The target was an Imm33 domain-containing immunity protein from Stenotrophomonas.

Target sequence: MAQQAEVCKRYGAEIDMPEAESKLGLTPSAACGVLPIHGLRHLPRGDASGWYVWSGDYSEDPDFFEPLHVNHALSSAMVFARYLALPPGWRFLIGADGYEDVWYDASLLATE

Starting nanobody, numbered sequentially like the target: EVQLVESGGGLVQAGGSLRLSCVASGITIGDHPMAWYRQPPGNERDWVATIGRGGPYYADSVKGRFTVSRDNAKNTLYLQMNSLEPEDTATYYCWDNNHMIWGQGTLVTVSS

Here is the predicted structure of the unmutated complex.
Amino acid sequence: MAQQAEVCKRYGAEIDMPEAESKLGLTPSAACGVLPIHGLRHLPRGDASGWYVWSGDYSEDPDFFEPLHVNHALSSAMVFARYLALPPGWRFLIGADGYEDVWYDASLLATE
Amino acid sequence: EVQLVESGGGLVQAGGSLRLSCVASGITIGDHPMAWYRQPPGNERDWVATIGRGGPYYADSVKGRFTVSRDNAKNTLYLQMNSLEPEDTATYYCWDNNHMIWGQGTLVTVSS
Repeated sequence: MAQQAEVCKRYGAEIDMPEAESKLGLTPSAACGVLPIHGLRHLPRGDASGWYVWSGDYSEDPDFFEPLHVNHALSSAMVFARYLALPPGWRFLIGADGYEDVWYDASLLATE
Repeated sequence: EVQLVESGGGLVQAGGSLRLSCVASGITIGDHPMAWYRQPPGNERDWVATIGRGGPYYADSVKGRFTVSRDNAKNTLYLQMNSLEPEDTATYYCWDNNHMIWGQGTLVTVSS
């Protein structure tokens, strides 16, 4: 939680930690720490936290993302876990040697 | 309609240089991350370079040889490629993180 709060404070974002049993969409490459890693958060829905995290060749294939519980990403100390308390609408990009971009994208909150 | 169009590819001898351009239409590129990827023949699309708020960030294989930049007034992302090697042969794609879209690609062939 301390790392998550630190990121939110750095970027002026409110802390919005997802439910531990909720799920995020994740590629195996990002889970293994293959850089650069991208993340974005839609509004939560059902058991979905709204998070989608990936690296590599992005596609819209329905099977591109695999589900993972948020508490597993936290307990495994995945390299992106510190960003997970950013609220819906936030995005990140992280790379080697401390490279970090974090920004707000209101279009992620659009509903039909 | 959002569209990215790459140009500037071609045939070049090893040691040569090329400059790729990616012109965005239907959107204004801003400070959010944009990137170049490349797909060598018969291989997956690999990350090459990103430019975002944190400045440019490069894959190890191209550091010191390639420079990514953008000109917001021309709505254009650039990749300057120097000291080209046969291993740089690939179709090069522009990627816009915010809109999560790919360009159509421009082929670069580096002959020995």

All structures and binding effects described here were model predictions, and experiments might show otherwise.

The first round mutated the binder from R to Q at position 53, in CDR2, and predicted affinity held about level. Both residues hydrogen-bonded to the target's D101 through their backbone, which may explain why the side chain mattered little. The binder's H32 also settled against the target's W103, but the starting design remained the baseline.

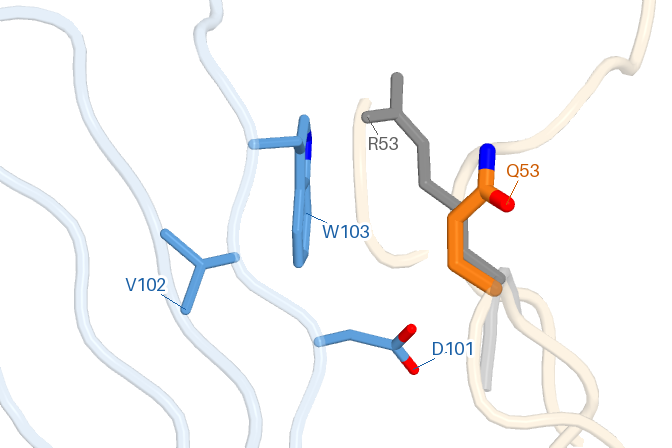
R to Q at position 53 beside the target's D101, V102 and W103, with the old side chain gray, the new one orange and target residues blue. The close-ups each come from a single predicted structure, whose polar contacts are dashed; the text goes by what most predictions agree on, which may be fewer bonds.

Round 2 combined Y to F at position 57, in CDR2, with N to Y at position 98, in CDR3. Predicted affinity fell sharply, and the model could not place the binder reliably. Y57 had rested on the target's G95, A96 and Y99 and hydrogen-bonded to the A96 backbone, while N98 had hydrogen-bonded to the target's R91 and W103. Either mutation could have been responsible, and neither was kept.

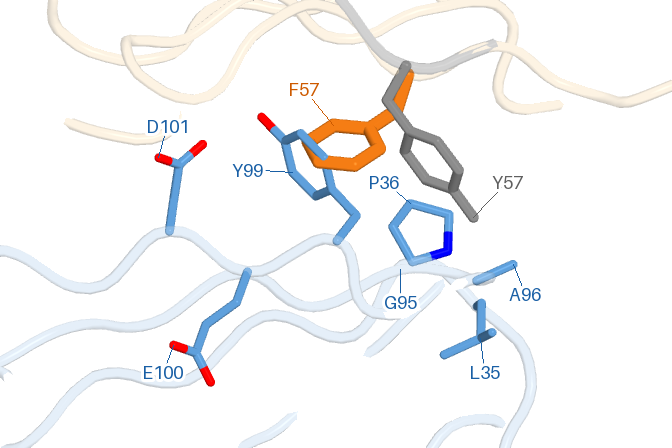
Y to F at position 57, overlaid on the earlier pose, near the target's G95, A96 and Y99.

In round 3, N to H at position 97, in CDR3, brought a large fall in predicted affinity. N97 had hydrogen-bonded to the target's H38 and, through its backbone, to R91. The variant gave no dependable complex, suggesting that a ring fitted poorly where the small amide had been.

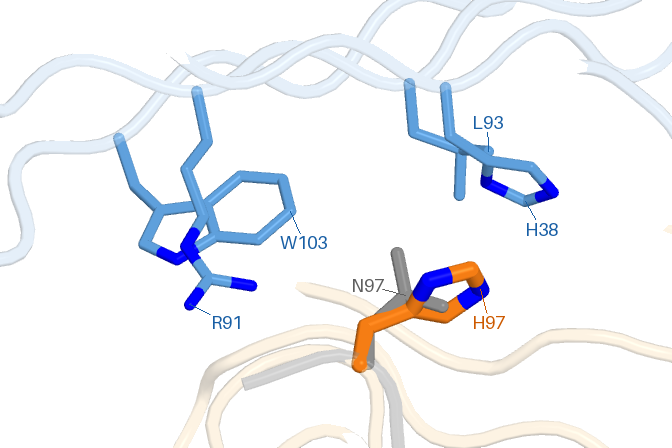
N to H at position 97 among the target's H38, R91, L93 and W103.

Round 4 introduced H to Y at position 32, in CDR1, and predicted affinity rose. Histidine had only grazed the target's W103, whereas tyrosine lay against it, probably because its larger aromatic side chain reached the indole more readily. This design became the baseline.

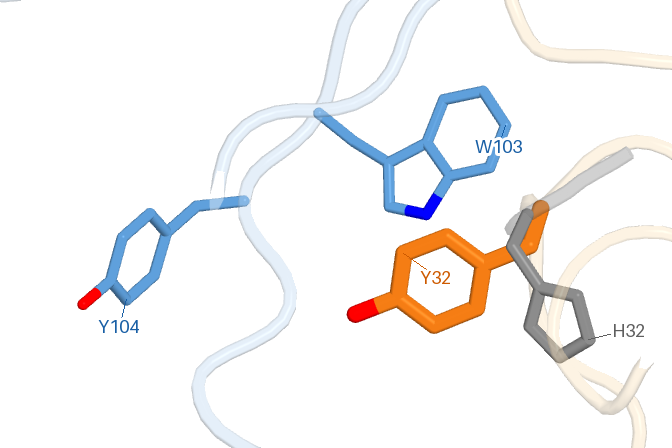
H to Y at position 32 beside the target's W103 and Y104.

Round 5 paired R to Q at position 53 with G to S at position 54, both in CDR2, and raised predicted affinity. Q53 kept its backbone bond to the target's D101 and now leaned on that residue. S54 preserved glycine's backbone bond to D101, added hydrogen bonds to D101 and the E100 backbone, and rested against Y99. Since Q53 alone had been neutral earlier, serine's small hydroxyl-bearing side chain was the likelier source of the gain. Both mutations were carried forward.

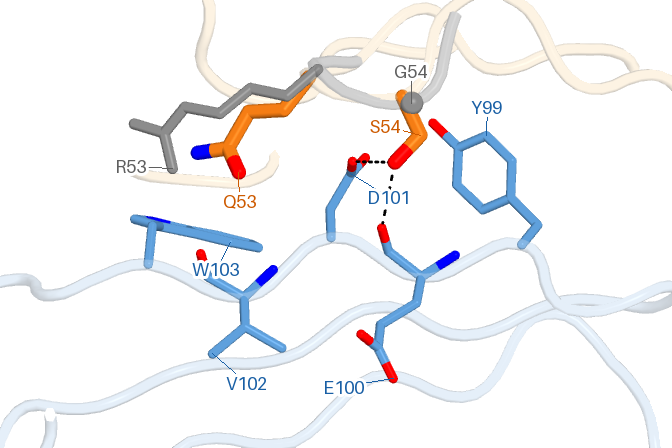
R to Q at position 53 and G to S at position 54 along the target's Y99 to W103.

With N to W at position 97 in round 6, predicted affinity fell steeply. No credible binding arrangement emerged to replace asparagine's hydrogen bonds to the target's H38 and R91. Like histidine, tryptophan was probably too bulky for this site, and the baseline stood.

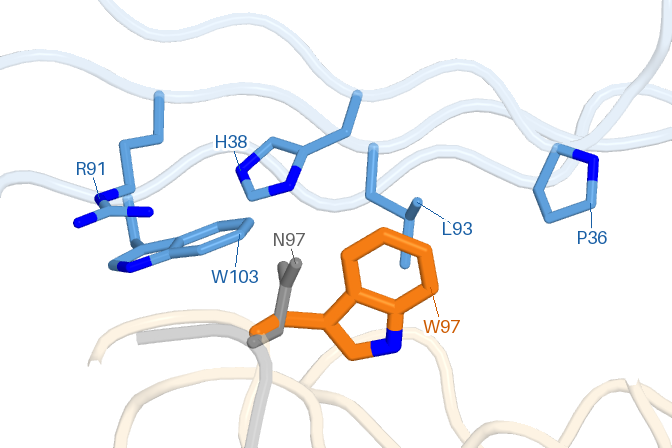
N to W at position 97 near the target's P36, H38, R91 and W103.

Round 7 made two CDR2 mutations, S to T at position 54 and G to D at position 55. Predicted affinity dropped far below the baseline, leaving the binder's position uncertain. Threonine's methyl group may have disturbed serine's hydrogen bonds. Alternatively, aspartate may have strained the backbone bond from G55 to the target's Y99, or been repelled by the target's E100 and D101.

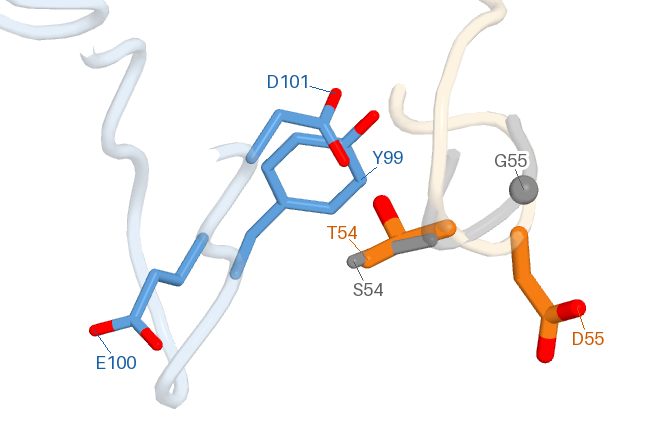
S to T at position 54 and G to D at position 55, overlaid on the earlier pose, beside the target's Y99, E100 and D101.

Round 8 tested N to D at position 97, and predicted affinity rose. Aspartate, nearly the same shape as asparagine, retained the bonds to the target's H38 and R91 and pressed against W103. The binder's M100 also gained contact with R91. A negative charge near that arginine plausibly helped, although no salt bridge appeared in this structure. D97 joined the baseline.

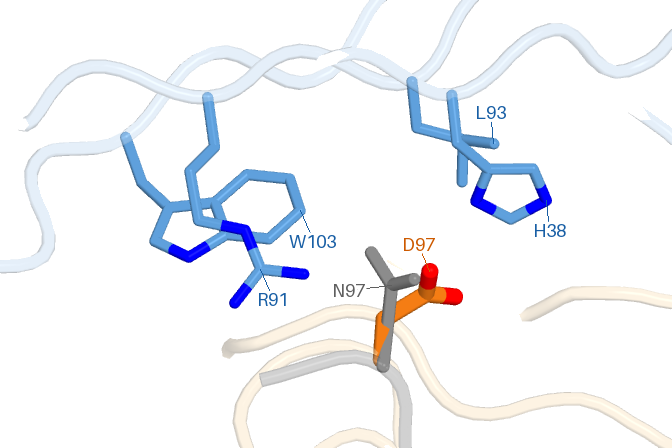
N to D at position 97 among the target's H38, R91, L93 and W103.

In round 9, Y to F at position 57 left predicted affinity essentially unchanged. Phenylalanine lost the hydrogen bond to the target's A96 but stayed on G95 and Y99 and reached P36 and L93. Elsewhere, the binder's D97 traded its contact with W103 for a salt bridge to R91. The baseline kept Y57, but its hydroxyl appeared dispensable, which cast suspicion on Y98 in round 2.

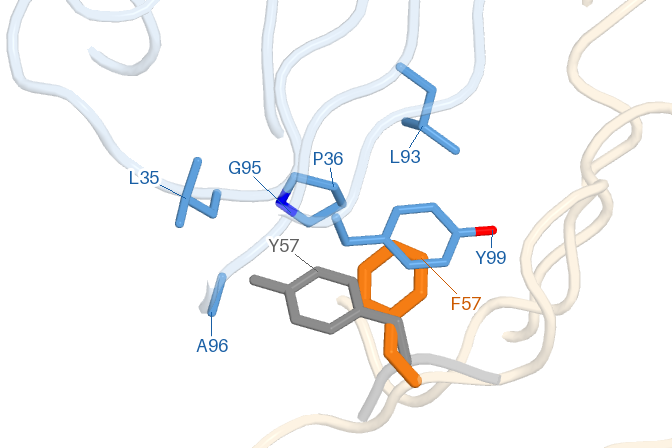
Y to F at position 57 near the target's P36, L93, G95, A96 and Y99.

Round 10 joined Y to N at position 32 with G to S at position 52, in CDR2. The fall in predicted affinity was large, and no trustworthy complex was obtained. Asparagine removed the ring that had lain on the target's W103, while serine added a side chain where G52 had hydrogen-bonded through its backbone to the target's Y99. Their effects could not be separated.

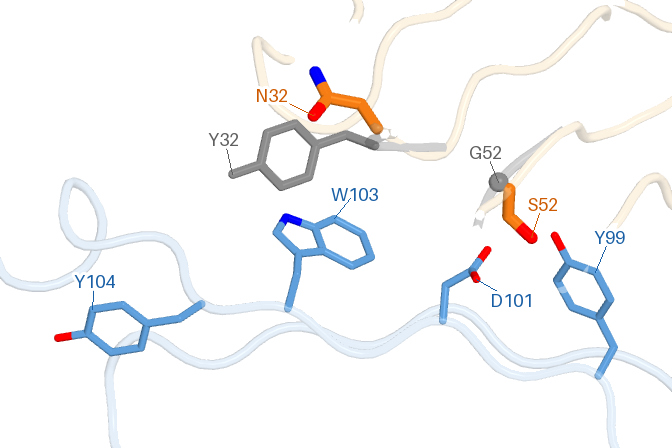
Y to N at position 32 and G to S at position 52, overlaid on the earlier pose, near the target's Y99, D101 and W103.

For round 11, S to I at position 54 accompanied N to Y at position 98, and predicted affinity fell heavily. The model found no convincing fit. Isoleucine lacked serine's hydroxyl for bonding near the target's E100 and D101, and tyrosine put a large ring where N98 had bonded to the target's W103. Both were plausible causes, though neither was tested alone.

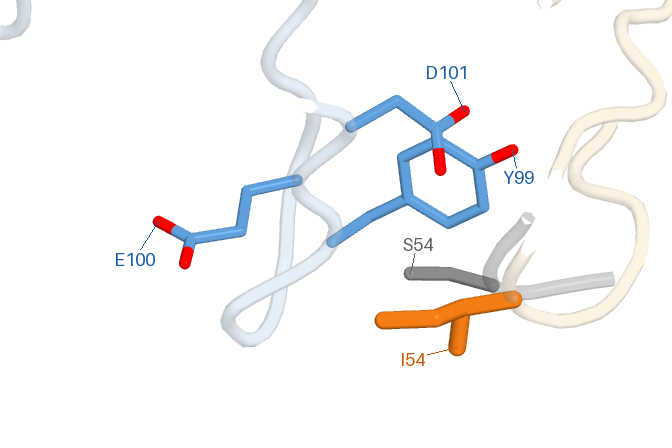
S to I at position 54, overlaid on the earlier pose, beside the target's Y99, E100 and D101.

Round 12 changed G to W at position 52 and W to F at position 95, in CDR3. Predicted affinity fell a long way, with the binding arrangement unresolved. The new tryptophan may have crowded the backbone approach to the target's Y99, while phenylalanine offered less surface than W95 had to the target's Y58.

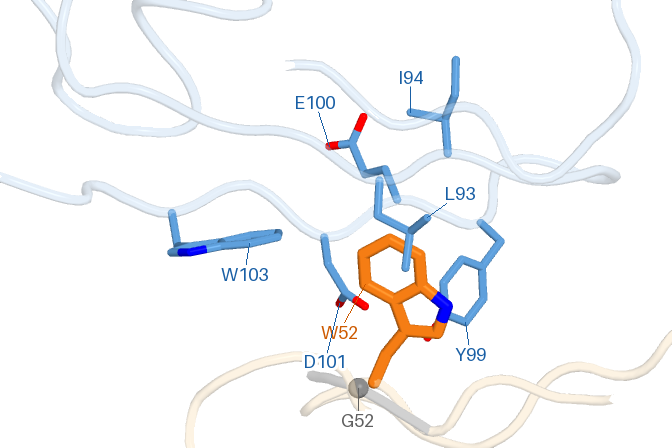
G to W at position 52, overlaid on the earlier pose, near the target's L93, Y99, D101 and W103.

The single mutation of round 13, G to L at position 52, lowered predicted affinity greatly. Again the binder could not be placed with confidence. Together with the serine and tryptophan variants, this suggested that the backbone bond to the target's Y99 depended on glycine's small size or conformational freedom.

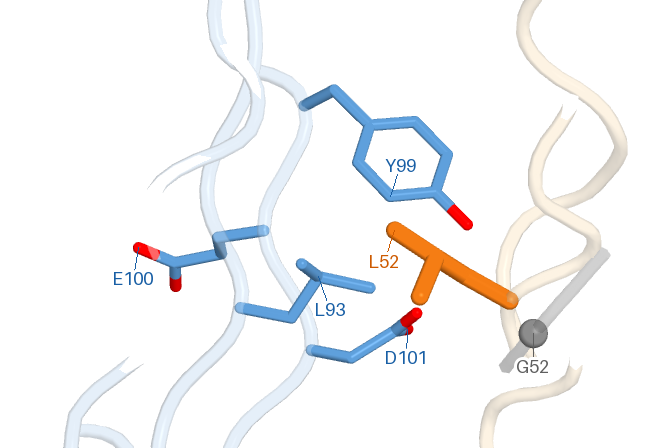
G to L at position 52, overlaid on the earlier pose, near the target's L93, Y99, E100 and D101.

Round 14 restored two starting residues, with Y to H at position 32 and D to N at position 97. Predicted affinity fell markedly. Histidine once more only brushed the target's W103. Asparagine made the same contacts as aspartate, including the one with W103, so contacts alone did not explain any cost at position 97, though the lost charge might. The baseline retained Y32 and D97.

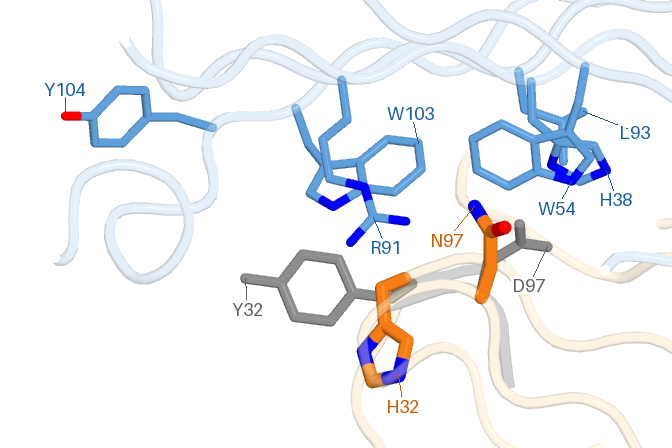
Y to H at position 32 and D to N at position 97 near the target's H38, R91 and W103.

After Y to G at position 57 in round 15, predicted affinity fell substantially. Glycine left the target's G95 and A96 and scarcely reached Y99. The binder also lost hydrogen bonds from R45 to the target's D57, from S54 to D101 and from W102 to Y58. New contacts, from the binder's T50 to Y99 and from its K63 to the target's D97, did not compensate. Since phenylalanine had been tolerated, the ring seemed to steady the wider interface.

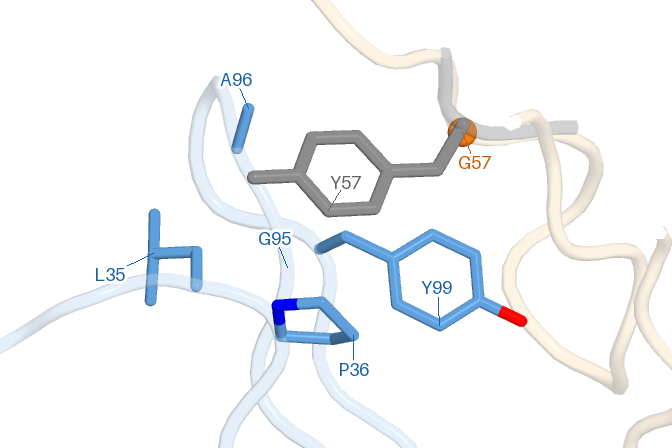
Y to G at position 57 near the target's P36, G95, A96 and Y99.

Round 16 combined P to S at position 33, in CDR1, with M to R at position 100, in CDR3. A steep fall in predicted affinity followed, without a reliable complex. P33 had nestled against the target's L93, D101 and W103, and M100 against L40, W54, Y58 and R91. Both mutations put polar groups on largely hydrophobic surfaces, and arginine may also have been repelled by R91, so neither could be singled out.

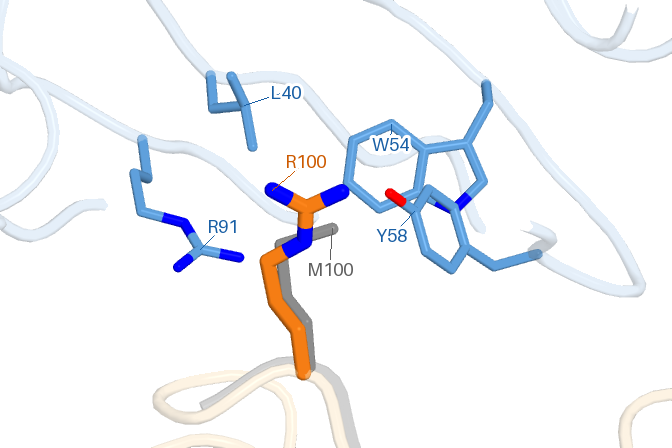
M to R at position 100, overlaid on the earlier pose, among the target's L40, W54, Y58 and R91.

The best design was therefore the one from round 8, carrying Y32, Q53, S54 and D97. Its predicted affinity was far above that of the start, and its interface was modelled with confidence.

Final sequence: EVQLVESGGGLVQAGGSLRLSCVASGITIGDYPMAWYRQPPGNERDWVATIGQSGPYYADSVKGRFTVSRDNAKNTLYLQMNSLEPEDTATYYCWDDNHMIWGQGTLVTVSS

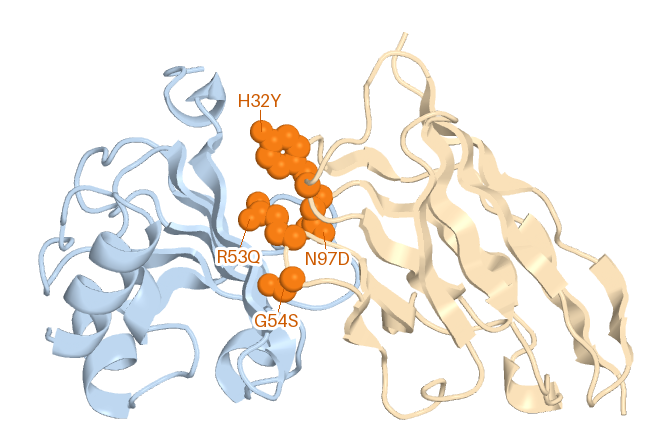
The whole final complex, with the target pale blue, the binder pale orange and side chains that differ from the start as orange spheres.

Overall, the predictions favored aromatic packing combined with small, well-placed polar residues. On the binder, they favored tyrosine at position 32 against the target's W103, and tyrosine or phenylalanine at position 57 against G95 and Y99. Along the target's Y99 to D101, the preferred residues were glycine at position 52 and, probably, serine at 54, while position 53 accepted arginine or glutamine. Beside the target's H38 and R91, position 97 did best with aspartate.

The binder's P33, G55, W95, N98 and M100 also carried the interface and seemed worth preserving, although each was mutated only alongside another residue. Framework residues R45, W47 and W102, which met the target's D57, P36 and Y58 respectively, were never varied. The predictions argued most clearly against adding bulk at position 52, placing a ring at 97 or removing the ring at 57.